Interviewer: How does a small helical protein grip a site that mixes greasy side chains, exposed backbone and scattered charges? The target is a peptidoglycan binding-like domain-containing protein from Hyphomicrobiaceae.

Target sequence: MPCRPGSGPVEVCDGPPIRSNLRRGDNNDQVKTLQCTLKTYYGADLEVDGDFGRGTQAAVRAFQKKNGLSADGVVGNKTLEALL

Starting binder, 93 residues: HVSKKEIRKALKDVSSDISKSRGRRIEKKAKRIAKEKGSIQAGADFLLFSLKQNARFSLARAMRLLRRIRREAAKSPEIAEIVFENFEKVINQ

Predicted complex (target, then binder):
């Protein structure tokens, strides 16, 4: 499911703050927030479905590599700081 | 419609639990996103979203006002500019 856009041309992300590590296998609204962030602001080709699957893991690893982080596919504090 | 004073108050309240160095990094990313997307509204949206994500202890009323500002900034480049201008002032206090 794509991010819910606003009423104009700007696509927006609306979801709860990410408060814990997110990784492959997680399925929740915080994963939706992550997916929307990567899609909307960083150009990842993702569905915003709340399911941290292989596609989300690959997108996280790609972001981590681009930002000089350990590309472990886990969204912890360092990755979240780089995203936001 | 949100006022300039409401925008600055919301930004000040939310930014009080974010360090100045973190605030400057958020601003830098938001400006980069605005440039890359050719949209100051996109940049302001990122800025306000990132503040919400980074703030840990902000009052519920500040968060509600921030959400309203975000909706209006997404629709108005003028409001988006006011958000950037006032955030710069807040983080340099």
């Amino acid at each position: 499911m794509p991010c819910r856009p606003g009423s104009g041309p700007v696509e927006v992300c609306d979801g709860p703050p990410i408060r814990s590590n997110l990784r492959r296998g997680d399925n929740n609204d915080q994963v939706k927030t992550l997916q929307c962030t990567l899609k909307t602001y960083y150009g990842a080709d993702l569905e915003v479905d709340g399911d941290f699957g292989r596609g989300t893991q690959a997108a996280v690893r790609a972001f981590q590599k681009k930002n000089g982080l350990s590309a472990d596919g886990v969204v912890g504090n360092k990755t979240l700081e780089a995203l936001l | 419609h949100v006022s300039k004073k409401e925008i600055r108050k919301a930004l000040k309240d939310v930014s009080s639990d974010i360090s100045k160095s973190r605030g400057r990094r958020i601003e830098k990313k938001a400006k980069r996103i605005a440039k890359e997307k050719g949209s100051i509204q996109a940049g302001a949206d990122f800025l306000l979203f990132s503040l919400k994500q980074n703030a840990r202890f902000s009052l519920a009323r500040a968060m509600r006002l921030l959400r309203r500002i975000r909706r209006e900034a997404a629709k108005s480049p003028e409001i988006a500019e006011i958000v950037f201008e006032n955030f710069e002032k807040v983080i340099n206090q």

Designer: It has to cover the nonpolar patches while finding partners for the polar groups it buries. Every structure and binding outcome here is a prediction, not an experimental finding.

At the start, the binder's third helix lays Phe46 and Phe49 against target Tyr41 and Leu84, the last residue of that chain. Its second helix reaches toward target Glu81, and its fourth meets the backbone of target Cys13. We compare each design with the template, the best design so far.

Interviewer: Is the binder predicted to bind better with F46V?

Designer: No, about the same. Binder Phe46 rests against target Tyr41 and Leu84, whereas valine reaches only Tyr41. Binder Phe49 also loses some packing, while binder Arg22 gains a salt bridge to target Glu81. These shifts may offset each other, and the template stays.

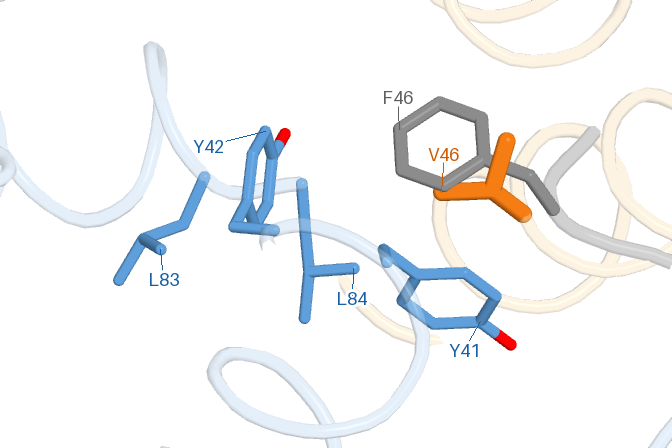
F46V near target Tyr41 and Leu84, with the old side chain gray, the new one orange and target residues blue. In every panel, a dashed line is a polar contact in that particular model; the text counts only contacts that most of the models share.

Interviewer: What would you expect from R25I?

Designer: Expect roughly unchanged binding. Arg25, on the binder's second helix, forms a salt bridge with target Glu81, and isoleucine makes no lasting contact. That ion pair seems dispensable, perhaps because water competes for both charges.

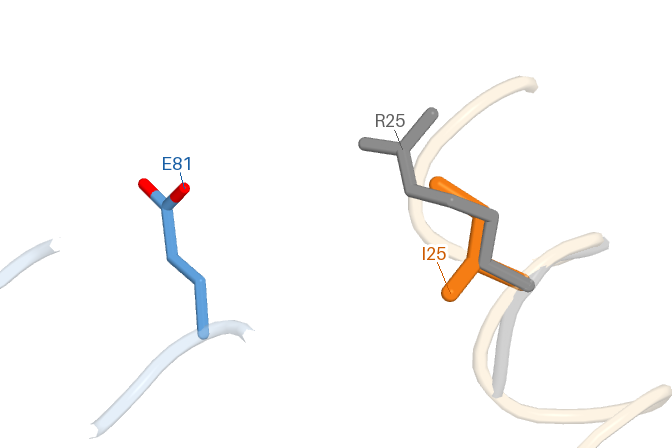
R25I beside target Glu81.

Interviewer: Would D45Y be a gain or a loss?

Designer: A large predicted loss. Asp45, on the binder's third helix, touches target Val12 and hydrogen-bonds to target Tyr41. Tyrosine packs against target Val10 and Val12 but gives up that bond. The extra nonpolar contact apparently cannot pay for it, and the ring may be too bulky here.

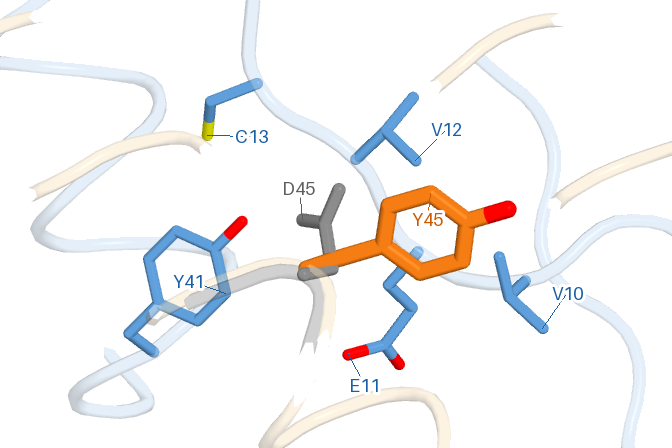
D45Y with target Val10, Val12 and Tyr41.

Interviewer: True or false: with D45N, the binder no longer binds as well as the template.

Designer: False; it is predicted to bind just as well. Asparagine keeps the hydrogen bond to target Tyr41 and touches target Val10 instead of Val12. Together with the tyrosine result, this suggests that a compact hydrogen-bonding group matters more than negative charge. With no gain, the template keeps Asp45.

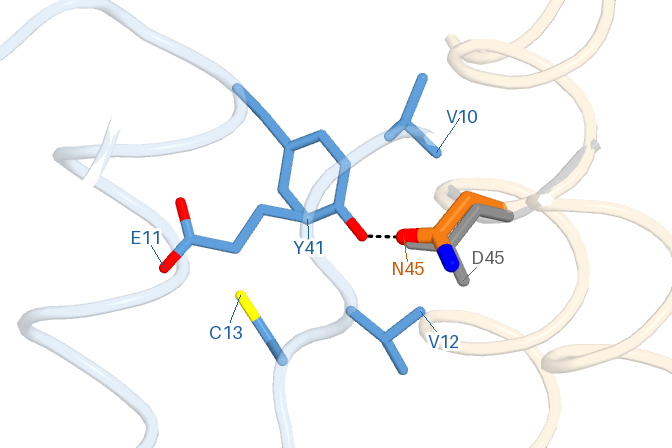
D45N with target Val10, Val12 and Tyr41.

Interviewer: Where does R25L stand relative to the template?

Designer: Level with it in predicted binding. Like isoleucine, leucine drops the salt bridge to target Glu81 and finds nothing to replace it, so binder position 25 again appears to contribute little.

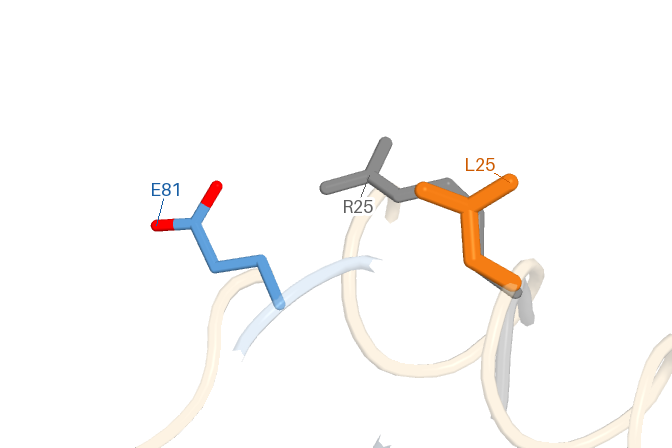
R25L beside target Glu81.

Interviewer: Does R70Y improve predicted binding?

Designer: No, it makes it worse. Arg70, on the binder's fourth helix, donates a hydrogen bond to the backbone of target Cys13. Tyrosine leans on target Val12 instead, and binder Lys37 also loses its bond to the backbone of target Thr40. Arginine's long, flexible donor probably suits this loop better than a ring does.

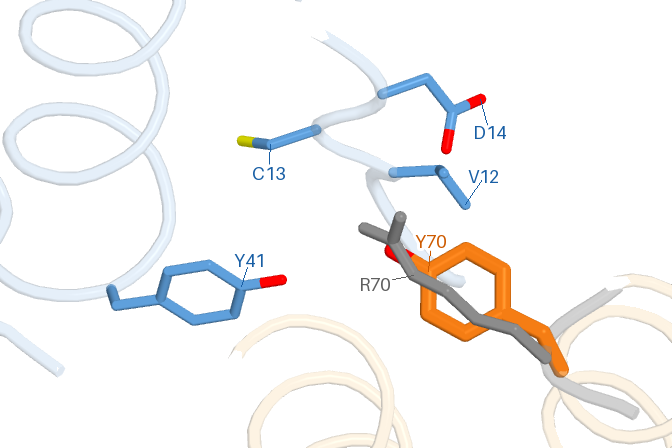
R70Y with target Val12 and Cys13.

Interviewer: What should we expect from I33K?

Designer: Little change in predicted binding. Ile33, on the binder's second helix, sits against target Tyr41. Lysine keeps that packing, extends it to target Tyr42 and hydrogen-bonds to the Tyr41 backbone. However, binder Lys37 loses its bond to target Thr40, and binder Phe49 leaves target Thr33. It looks like an even trade.

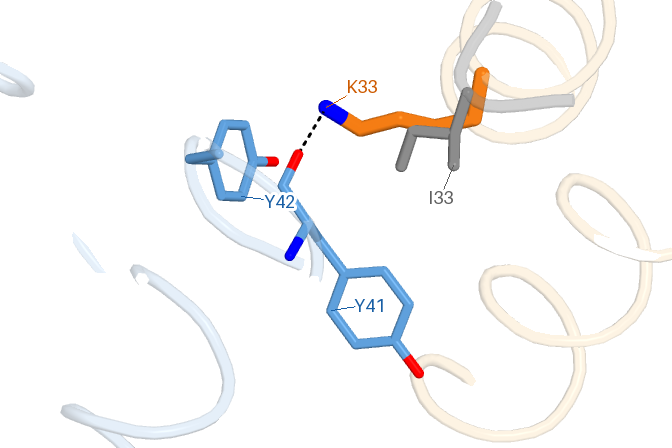
I33K with target Tyr41 and Tyr42.

Interviewer: Is R22F a gain or a loss?

Designer: A predicted loss. Arg22, on the binder's second helix, hydrogen-bonds to the backbone of target Glu81 and Leu84. Phenylalanine cannot donate such bonds and settles on nothing. Binder Ser50 loses its own bond to Leu84 too, so the arginine may help secure the whole end of the target chain.

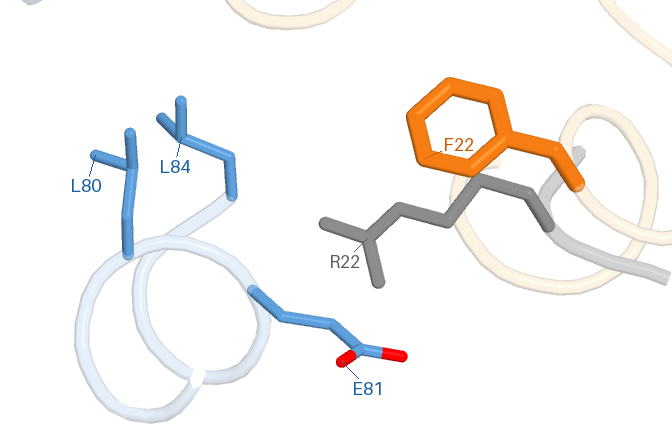
R22F with target Glu81 and Leu84.

Interviewer: True or false: with S39P, the binder no longer matches the template.

Designer: True, it is predicted to bind far less well. Ser39 lies in the loop between the binder's second and third helices and only grazes target Val10. With proline, the complex has no reliable arrangement. So faint a contact does not explain this; serine may instead help shape the turn that positions those helices.

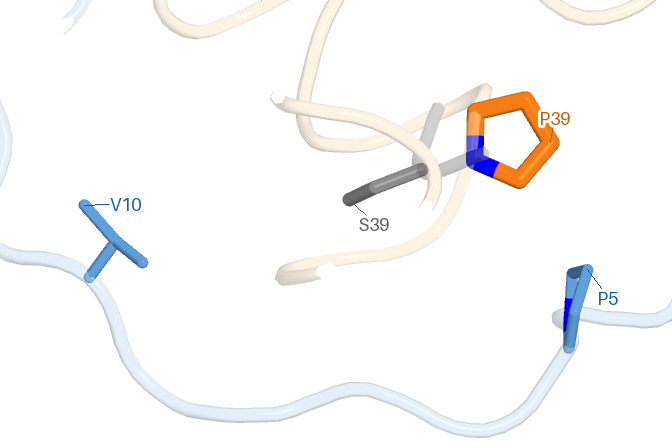
S39P near target Pro5 and Val10.

Interviewer: How does K29E compare with the template?

Designer: They are level in predicted binding. Lys29, on the binder's second helix, bonds to the backbone of target Glu81 and Ala82 and lies against target Leu84. Glutamate turns to target Tyr42, packing and hydrogen-bonding there. The charge reversal may be tolerated because another partner is within reach.

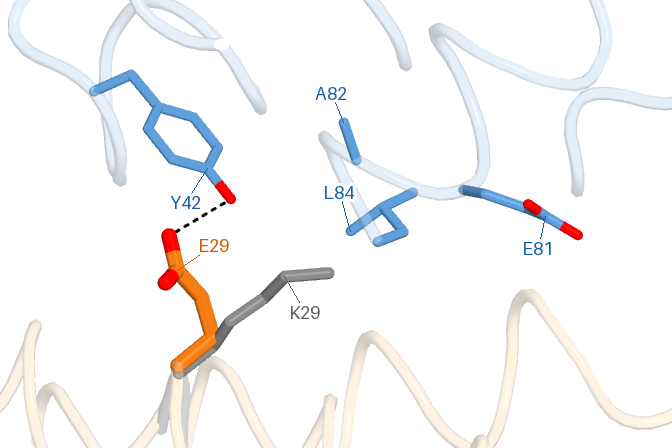
K29E with target Tyr42, Glu81, Ala82 and Leu84.

Interviewer: Does F46D give better predicted binding?

Designer: No, far worse. Binder Phe46 covers target Tyr41 and Leu84, but aspartate leaves no trustworthy model of the complex. Since valine is tolerated, lost size alone is an unlikely explanation. More probably, burying a charge in this greasy spot destabilizes the interface or the binder itself.

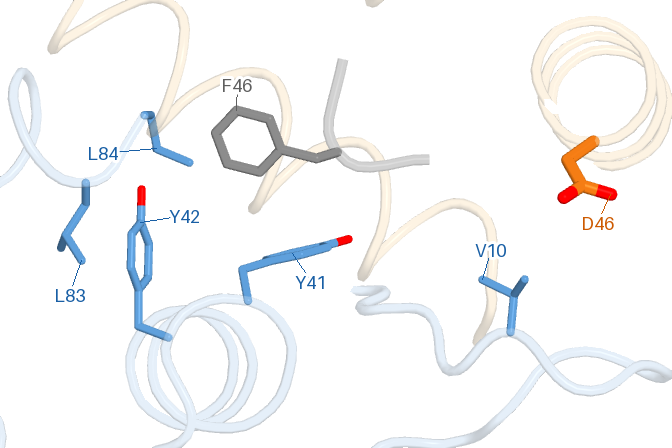
F46D laid onto the template's pose, with target Tyr41, Leu83 and Leu84.

Interviewer: What would you expect from S39L?

Designer: Expect much weaker binding. As with proline, the light touch on target Val10 gives way to an uncertain placement of the whole binder. Leucine lacks proline's rigidity, so stiffness cannot account for both results. Both remove a small side chain with a hydroxyl, which the binder's turn may need.

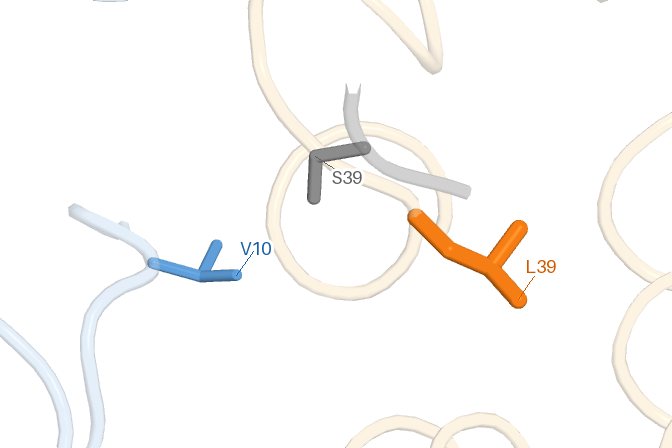
S39L laid onto the template's pose, near target Val10.

Interviewer: Would K29W be a gain or a loss?

Designer: Neither one, by prediction. Tryptophan keeps a hydrogen bond to the backbone of target Ala82 but gives up lysine's contacts with target Glu81 and Leu84. Binder position 29 seems to accept very different side chains, at least among those that can hydrogen-bond.

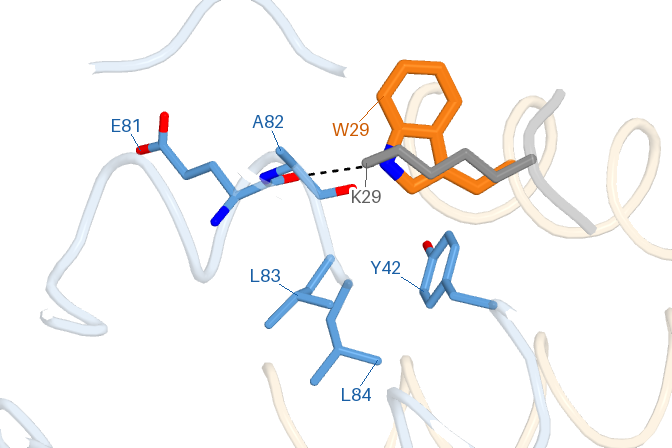
K29W with target Glu81, Ala82 and Leu84.

Interviewer: True or false: with A74I, the binder falls short of the template.

Designer: False; it is predicted to bind better now. Ala74, on the binder's fourth helix, hardly reaches target Val10 and Val12. Isoleucine packs against both, and binder Asp45 gains packing on target Tyr41. The larger branched side chain probably fills a gap beside the valines without sacrificing a polar bond. This design becomes the template.

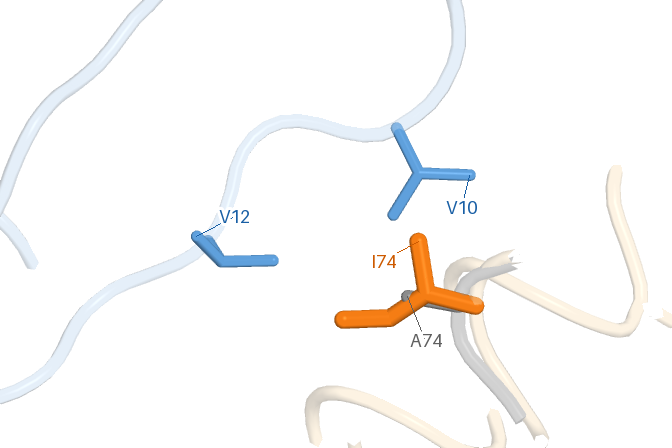
A74I with target Val10 and Val12.

Interviewer: Where does R32M stand against that template?

Designer: Level with it in the predictions. At this position on the binder's second helix, neither arginine nor methionine holds a lasting contact with the target. Binder Arg56 picks up packing on target Arg19, to no evident benefit. The template keeps Arg32 and Ile74.

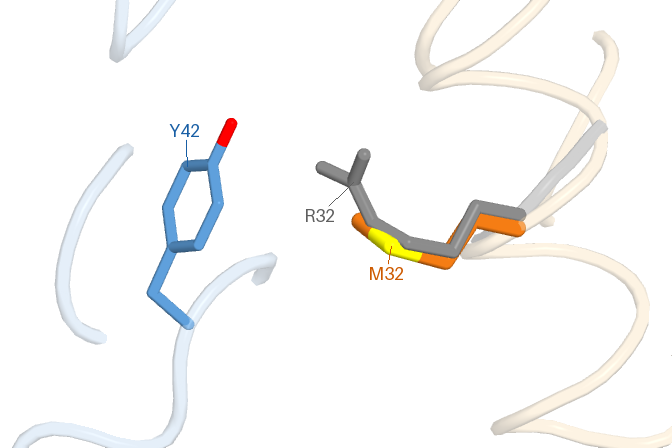
R32M near target Tyr42.

Interviewer: Is the binder predicted to bind better with N54R?

Designer: Yes, better. Asn54, at the end of the binder's third helix, hydrogen-bonds to the backbone of target Leu84. Arginine keeps that bond, packs against Leu84 and forms a salt bridge with target Glu81. Binder Ser50 also gains packing on Leu84. Arginine's length and charge probably let it add contacts while preserving the original one, and the mutation is carried forward.

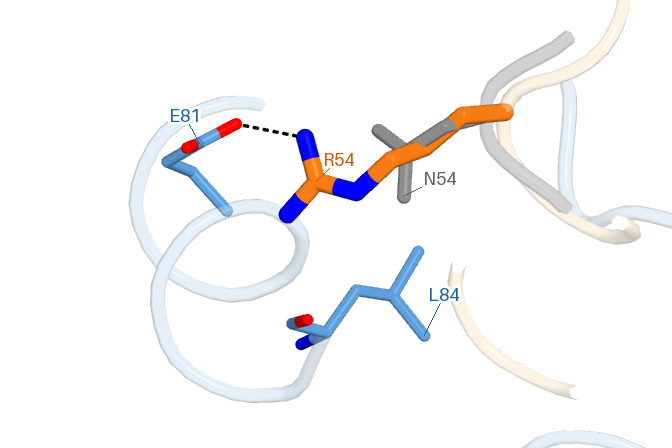
N54R with target Glu81 and Leu84.

Interviewer: Which design is best overall?

Designer: The one carrying A74I/N54R. It is predicted to bind far better than the starting design, with a confidently modelled interface. Ile74 is not among the persistent contacts in that model, though, so the gap-filling explanation remains tentative.

Final binder: HVSKKEIRKALKDVSSDISKSRGRRIEKKAKRIAKEKGSIQAGADFLLFSLKQRARFSLARAMRLLRRIRREAIKSPEIAEIVFENFEKVINQ

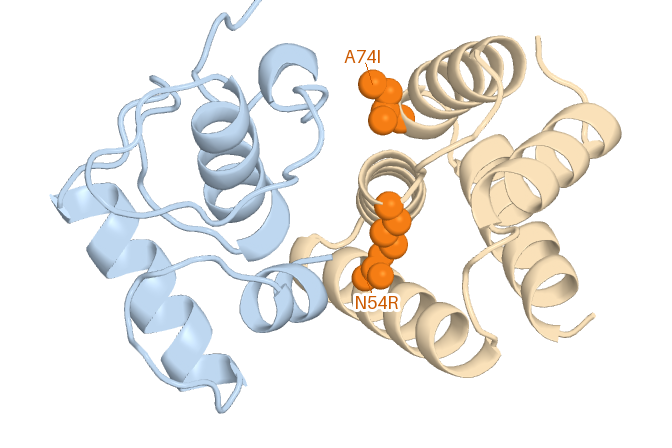
The final complex, with the target pale blue, the binder pale orange and the side chains changed by A74I/N54R as orange spheres.

Interviewer: What does this target want from a binder?

Designer: The predictions favor a nonpolar center over target Tyr41 and Leu84, ringed by hydrogen bonds. Binder Phe49 spans that center, although no mutation probes it. Binder position 46 accepts phenylalanine or valine, and position 74 does better with isoleucine than alanine.

Around the center, they favor arginine at binder positions 22 and 54, facing target Glu81 and the chain's end, and at position 70, facing the target Cys13 backbone. Binder position 45 suits a compact polar partner for target Tyr41, either aspartate or asparagine. Binder positions 25, 29, 32 and 33 tolerate the substitutions tried but gain nothing from them.

The predictions argue against aspartate at binder position 46 and against aromatic rings in place of the hydrogen-bonding side chains at 22, 45 and 70. They also favor keeping binder Ser39, where proline and leucine are both very costly even though the serine scarcely meets the target.